A cysteine lay in a strand of the target, flanked by valines, with a helix bearing a phenylalanine and a histidine nearby. The target was a heterokaryon incompatibility domain-containing protein from leotiomyceta, and its partner was a 65-residue minibinder.

The target sequence: MWLLNAKTYALKFFHTAKTAPPYAILSHTWEDDEVLFKDMDDLEKAKAKSGWQKIEYICRQALEDGLQWAWVDTCCIDKSSSAELSEAINSMFKWHECSTVCYVYLCDVTMTAALRDDAPTH

The starting binder: QKLNLKILAPRPPTRRERRAVRRIIRRVQRAFGRGTLAGLREILRLFEEIAEVFGLKPKPFNLPQ

Folding the sequences together gives this model.
Amino acid sequence: MWLLNAKTYALKFFHTAKTAPPYAILSHTWEDDEVLFKDMDDLEKAKAKSGWQKIEYICRQALEDGLQWAWVDTCCIDKSSSAELSEAINSMFKWHECSTVCYVYLCDVTMTAALRDDAPTH
Amino acid sequence: QKLNLKILAPRPPTRRERRAVRRIIRRVQRAFGRGTLAGLREILRLFEEIAEVFGLKPKPFNLPQ
Repeated sequence: MWLLNAKTYALKFFHTAKTAPPYAILSHTWEDDEVLFKDMDDLEKAKAKSGWQKIEYICRQALEDGLQWAWVDTCCIDKSSSAELSEAINSMFKWHECSTVCYVYLCDVTMTAALRDDAPTH
Repeated sequence: QKLNLKILAPRPPTRRERRAVRRIIRRVQRAFGRGTLAGLREILRLFEEIAEVFGLKPKPFNLPQ
């Protein structure tokens, strides 16, 4: 599995989740303009994407929680490799189970304020 | 062993929201104890359910592309 270094934003490969260093795992919704695995080769381009805000947020939160590593499915899965994509899908439970913490990121989800009305006029 | 959850929300949760999140967490933890398939199903639903507690409407979950 690939893990994101929370301090440098470098990706590093680890053979198993059990032998990996302690890491946070992100639970989020996919929005437009997410930071992908291929984007991590050029951080200036990655930082220009709107999805960069959540990458920076999760890394900062991980460091505050005493963790050096994070996992984010958008940038930590090499989707150009069908073998790595299949492994990620099949290992998703194990990678959550072995994580130190799962962050549920809600800051970029669209509000549904209209659902708060009990008696809509339409 | 246990899935440890931390909610990163745009505002502090209300007392009712905290109770609803705790119920979701307990259900997910029980599913983890039942095995890989039950646990994976709850992970895939986790984000949407928690977002709904906060009155948010996420896009449907999709597998990585």

Every structure and binding effect here came from computation, not measurement. At the outset, the binder's short strand paired with the target's backbone at C102, V104 and L106, while its helices covered target M92, F93, H96 and V104. Each step was compared with the best design so far, the incumbent.

We began with Q65Y, at the binder's C-terminus, which was predicted to be beneficial. The glutamine had only grazed target W30 and K79, whereas the tyrosine lay against K79, L85 and I89. Its ring probably covered nonpolar surface that a flexible amide could not. This design became the incumbent.

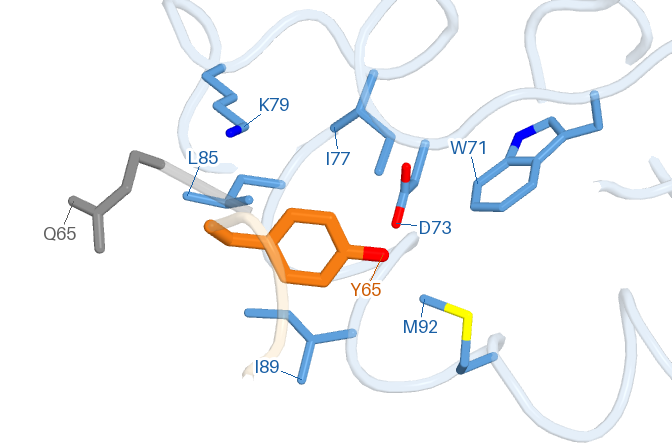
Q65Y near target K79, L85 and I89, with the old side chain in gray, the new one in orange and target residues in blue. Only one of the repeated predictions is pictured each time, with dashes for its possible hydrogen bonds; the description keeps to bonds found in a majority of the models.

Next came L8I/L40F/E52A/Y65Q, a set predicted to be deleterious and not kept. In the binder's strand, I8 preserved the backbone pairing but no longer reached target Q61, and the tail lost the tyrosine's contacts. F40 added target F93 just as binder I43 lost it, while position 52 stayed off the interface. Either the strand or the tail could have accounted for the cost.

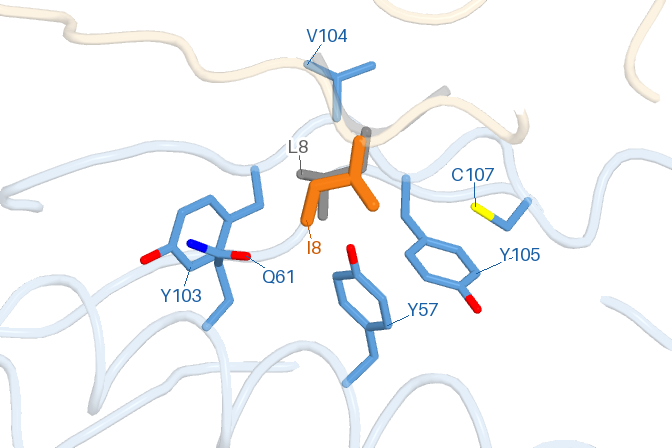
L8I among target Y57, Q61, Y103 and Y105.

For Q1P/L5V the prediction was beneficial, and both changes were carried forward. Proline met target E97, as glutamine had. In the strand, V5 only brushed target C102 and V104, where leucine had rested against C102, and binder L46 gained contact with V104. Valine's preference for strands may have helped, but neither change was tested alone.

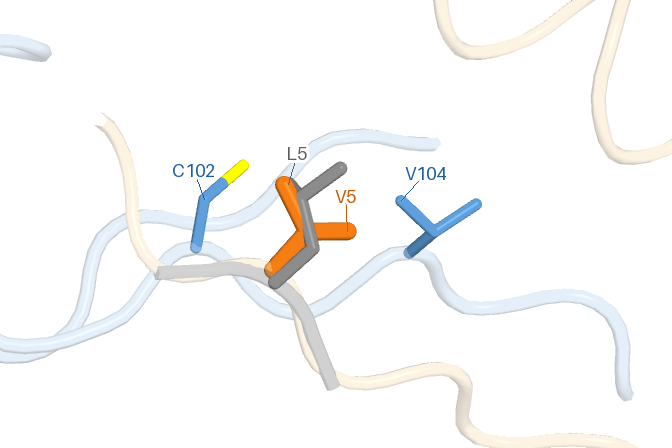
L5V beside target C102 and V104.

P1G/N4Q/I43F/L46E was predicted to be deleterious, so the incumbent stayed. G1 lost target E97, and the longer Q4 gave up asparagine's hydrogen bond to the backbone of target T100. In the second helix, F43 kept target H96 but lost F93, and E46 no longer met V104. The cost could not be assigned to any one of these losses.

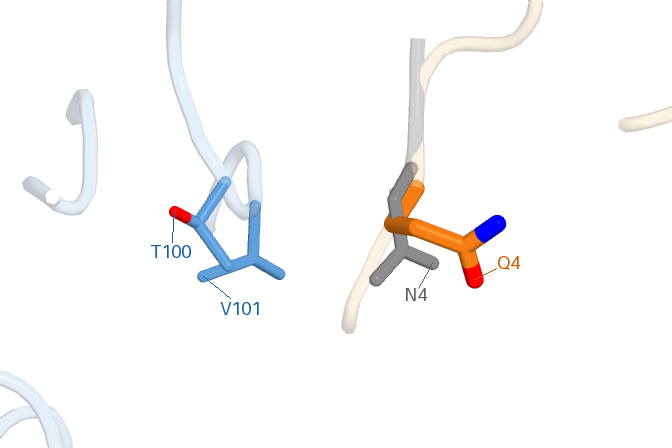
N4Q beside target T100 and V101.

The pair K57E/Y65Q came out neutral in the prediction and was not adopted. Binder position 57 kept its backbone hydrogen bond to target T110 and its contact with T112; a bond through the main chain can be indifferent to a reversal of charge. The tyrosine had by now been resting only on target L85, and binder P64 picked up that contact, which perhaps cushioned its removal.

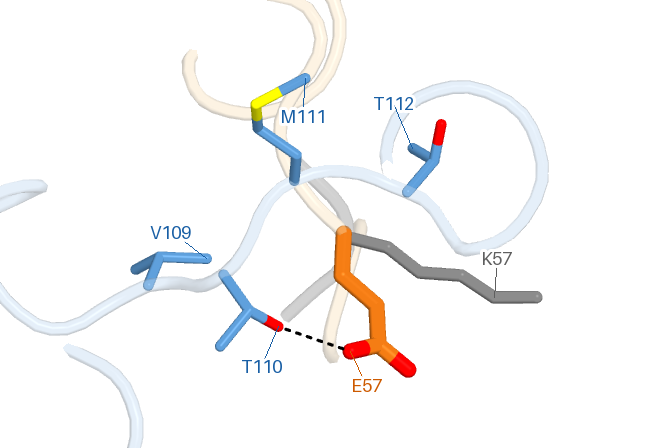
K57E alongside target V109, T110, M111 and T112.

With N4R/L8F/I43M/P64S, the predicted effect was deleterious, and the set was dropped. Arginine at position 4, like glutamine, lacked the hydrogen bond to the target's T100 backbone. F8 kept leucine's partners, M43 traded target F93 for M92, and the small, polar S64 lost proline's contacts with target W30 and K79. Positions 4 and 64 were plausible contributors, though neither was isolated.

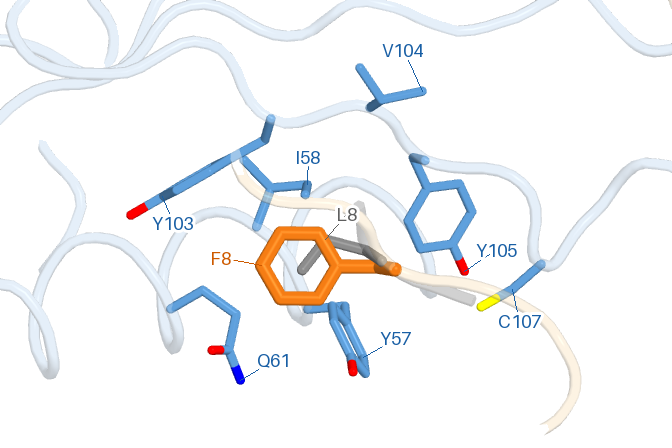
L8F among target Y57, Q61, Y103 and Y105.

The following step, L46H/K57E/N62R/Y65Q, was predicted to be beneficial and gave a new incumbent. Locally, little suggested why. H46 lost target V104, E57 had no steady contact in this model, and R62 and Q65 only skimmed the target, near W30 and I89 respectively. But the whole binder shifted, bringing its F32 and L40 against target H96 while I43 let go. Since K57E/Y65Q had been neutral, L46H or N62R probably contributed, perhaps through that reseating.

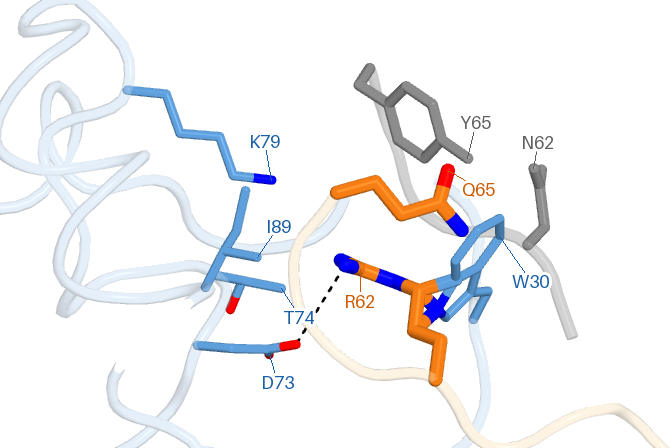
N62R and Y65Q near target W30, D73, K79 and I89, with the old binder laid onto the new pose.

E52V, in the second helix, was also predicted to be beneficial and was retained. Neither glutamate nor valine made steady contact with the target, so the contacts did not explain the gain. An effect within the binder itself was possible.

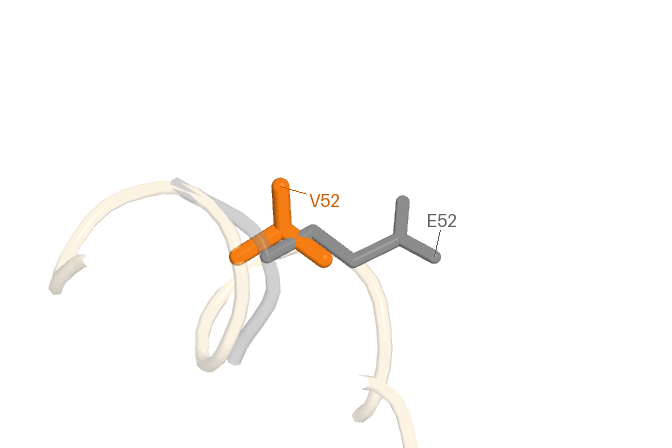
E52V, with no target residue close enough to be drawn.

One position earlier, A51W was predicted to be strongly deleterious and was rejected. Alanine had just reached target L106, while tryptophan pressed against both L106 and C107. More contact was no advantage here, presumably because the large ring crowded the place where the binder's helix and strand both met the target.

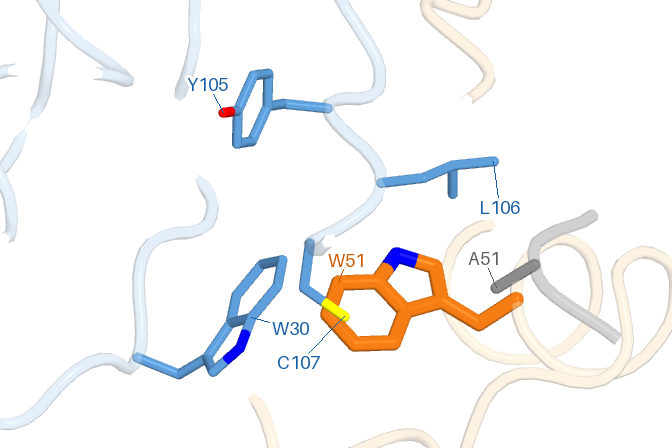
A51W near target W30, Y105, L106 and C107.

For V5A, the prediction was strongly deleterious, and valine stayed. It had touched target C102 and V104 only lightly, yet with alanine the model could not place the binder reliably. Both leucine and valine had supported a complex, suggesting that this position needed some hydrophobic bulk, perhaps to brace the binder's strand.

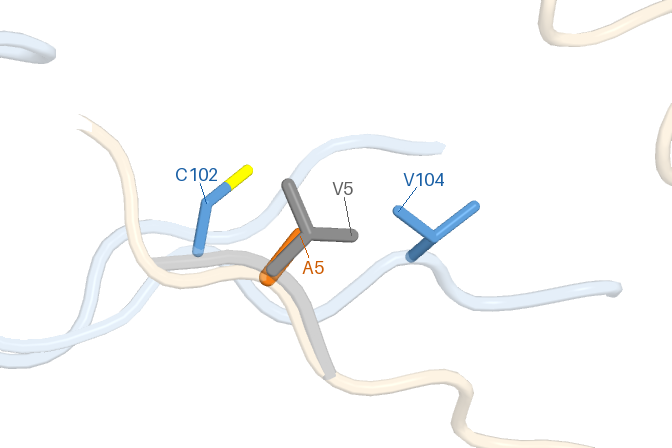
V5A beside target C102 and V104.

F32A, in the first helix, was predicted to be deleterious and was set aside. The phenylalanine had spanned F93, H96 and E97 on the target's helix, while alanine hardly reached F93. Binder L40 picked up F93, but that apparently could not replace a broad ring lying among aromatic neighbors.

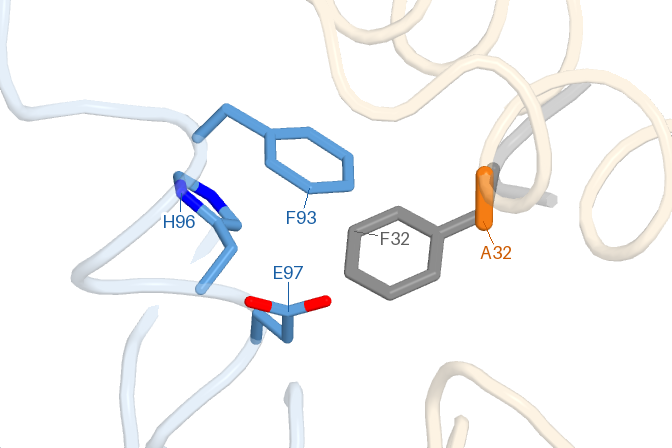
F32A facing target F93, H96 and E97.

Then came L3N/I7E/L8M/A9M, predicted to be strongly deleterious and discarded. Binder L3 had contacted target H96 and C102, I7 had covered V104 and L106, L8 had sat among the target's tyrosines, and A9 had brushed L106 and C107. No reliable complex emerged, so there were no new contacts to read. Putting an amide and a charge in place of hydrophobic side chains was a likely cause, though the methionines could not be cleared.

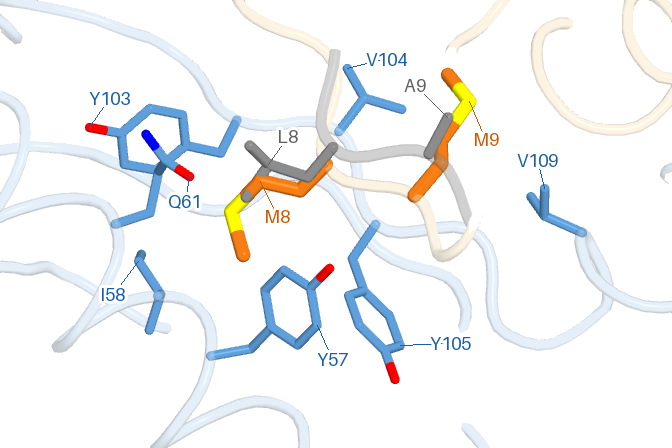
L8M and A9M near target Y57, Q61, Y103, V104 and Y105.

A strongly deleterious effect was predicted for L3V, which left the incumbent in place. Leucine had nestled against target H96 and C102, but valine made only glancing contact with these and with E97 and S99. Binder F32 also lost target E97. The shorter side chain seemed unable to fill the space between the target's helix and strand.

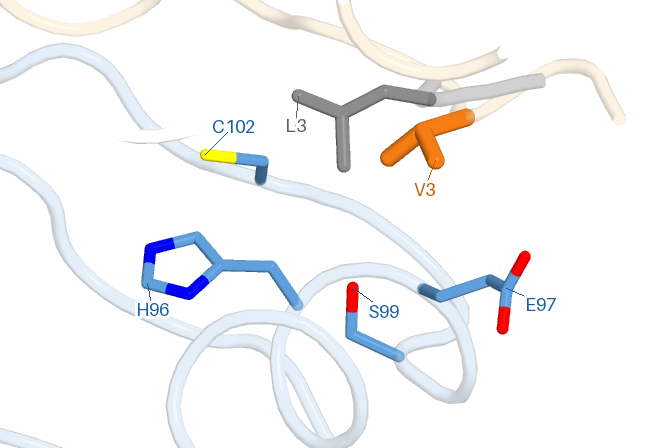
L3V near target H96, E97, S99 and C102.

L37T, in the second helix, was predicted to be neutral and was not taken up. Leucine had only grazed target I89 and M92, and threonine made no steady contact. Those marginal contacts appeared to contribute little.

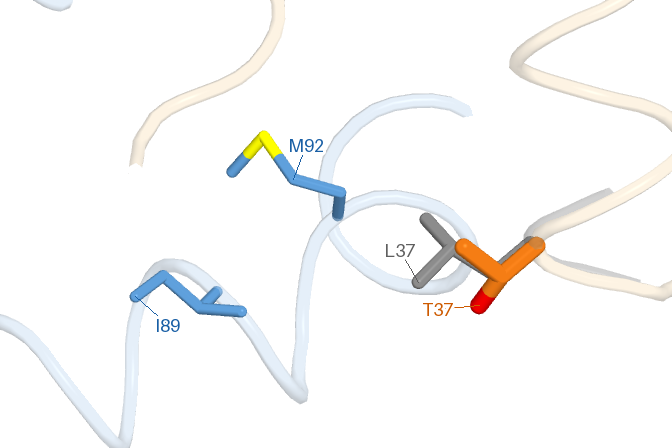
L37T near target I89 and M92.

Back near the N-terminus, L3W was predicted to be strongly deleterious, so leucine remained. Tryptophan kept target H96 and C102 and even added a hydrogen bond to the H96 backbone. However, the binder moved: its L40 lost target M92 and H96, and its F47 lost C102, despite new contacts from I43 and H46. With valine apparently too short and tryptophan too bulky, this site seemed to demand a close fit.

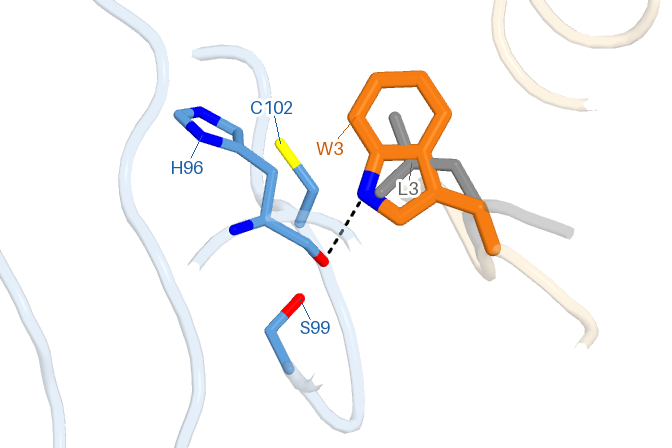
L3W beside target H96, S99 and C102.

The combination L8F/F47H/F61Y/P64M was predicted to be strongly deleterious and went no further. The binder shifted again, and F8 lost target Y105. H47 left target S27, C102 and V104 for H28 and L106, with hydrogen bonds to T29 and the Y105 backbone. Binder Y61 bonded to target D73 but abandoned phenylalanine's broad contact with S27, H28, T29, V104 and L106, while M64 exchanged target I77 and M92 for I89. The new polar bonds may have been poor compensation for the lost packing, although no single change could be blamed.

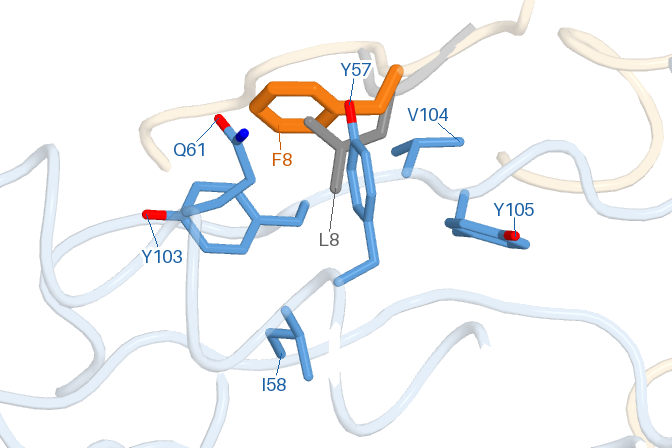
L8F near target Y57, Q61, Y103, V104 and Y105.

K59F, in the binder's C-terminal loop, was predicted to be deleterious and was not kept. Both side chains lay against target T29, but only lysine could form the salt bridge with target E31. Losing that charge pair was the likeliest explanation.

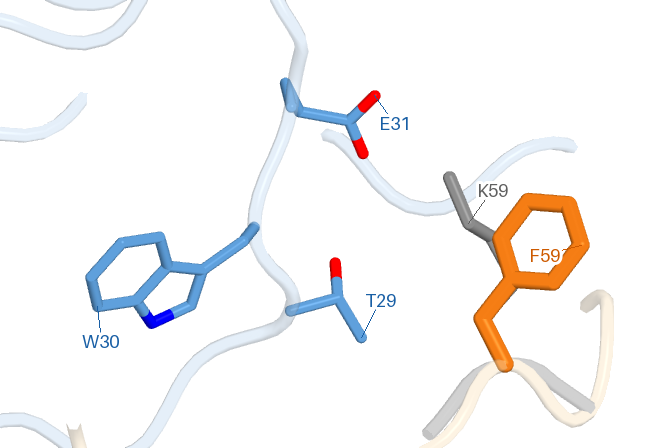
K59F near target T29, W30 and E31.

For I7K, the model predicted a strongly deleterious effect, and the incumbent stood. Isoleucine had covered target V104 and L106; with lysine, no dependable binding arrangement was found. Together with the earlier set containing I7E, this suggested that the hydrophobic patch tolerated neither sign of charge.

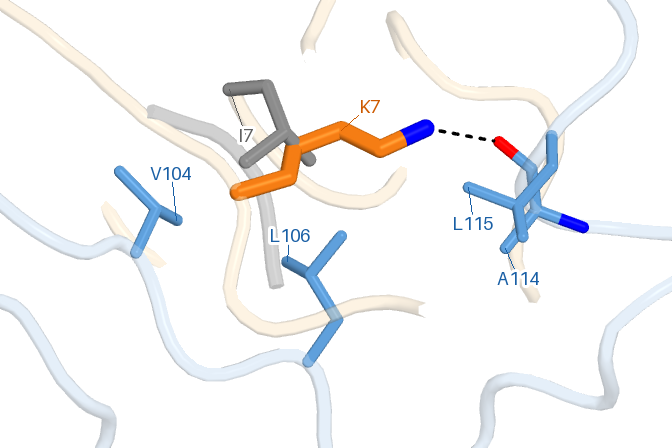
I7K beside target V104 and L106.

The best design overall was thus the one reached with E52V. It carried Q1P/L5V/L46H/E52V/K57E/N62R, with position 65 back to glutamine. Its interface was modelled with confidence, and its predicted binding was far better than at the start.

Its sequence: PKLNVKILAPRPPTRRERRAVRRIIRRVQRAFGRGTLAGLREILRHFEEIAVVFGLEPKPFRLPQ

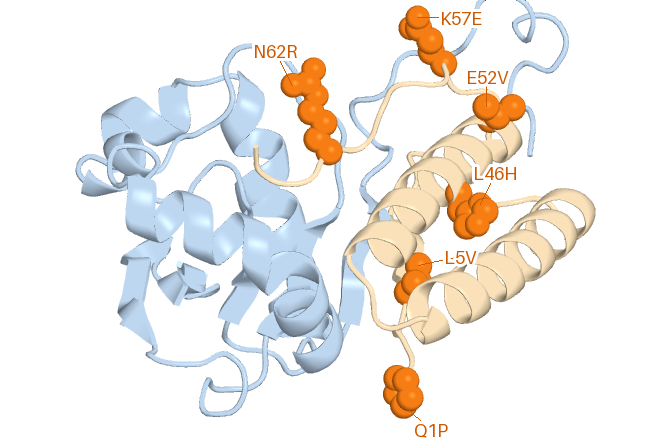
The final complex, with the target in pale blue, the binder in pale orange and side chains that differ from the start as orange spheres.

So what did this target want? The predictions favored a binder strand paired with the target's backbone at C102, V104 and L106 and supported by well-fitted hydrophobic side chains: leucine at binder position 3 against target H96 and C102, more bulk than alanine at 5, and isoleucine at 7 over target V104 and L106. They also favored an aromatic ring at binder position 32 on the target's helix, and a positive charge at 59 opposite target E31. On weaker evidence, from combined changes, they supported keeping the binder's N4 for its hydrogen bond, L8 among the target's tyrosines, F47 and F61 over target V104, and P64 in the tail.

The predictions argued against charge at binder position 7, valine or tryptophan at 3, a bulky residue at 51, and trading broad nonpolar contact for scattered hydrogen bonds.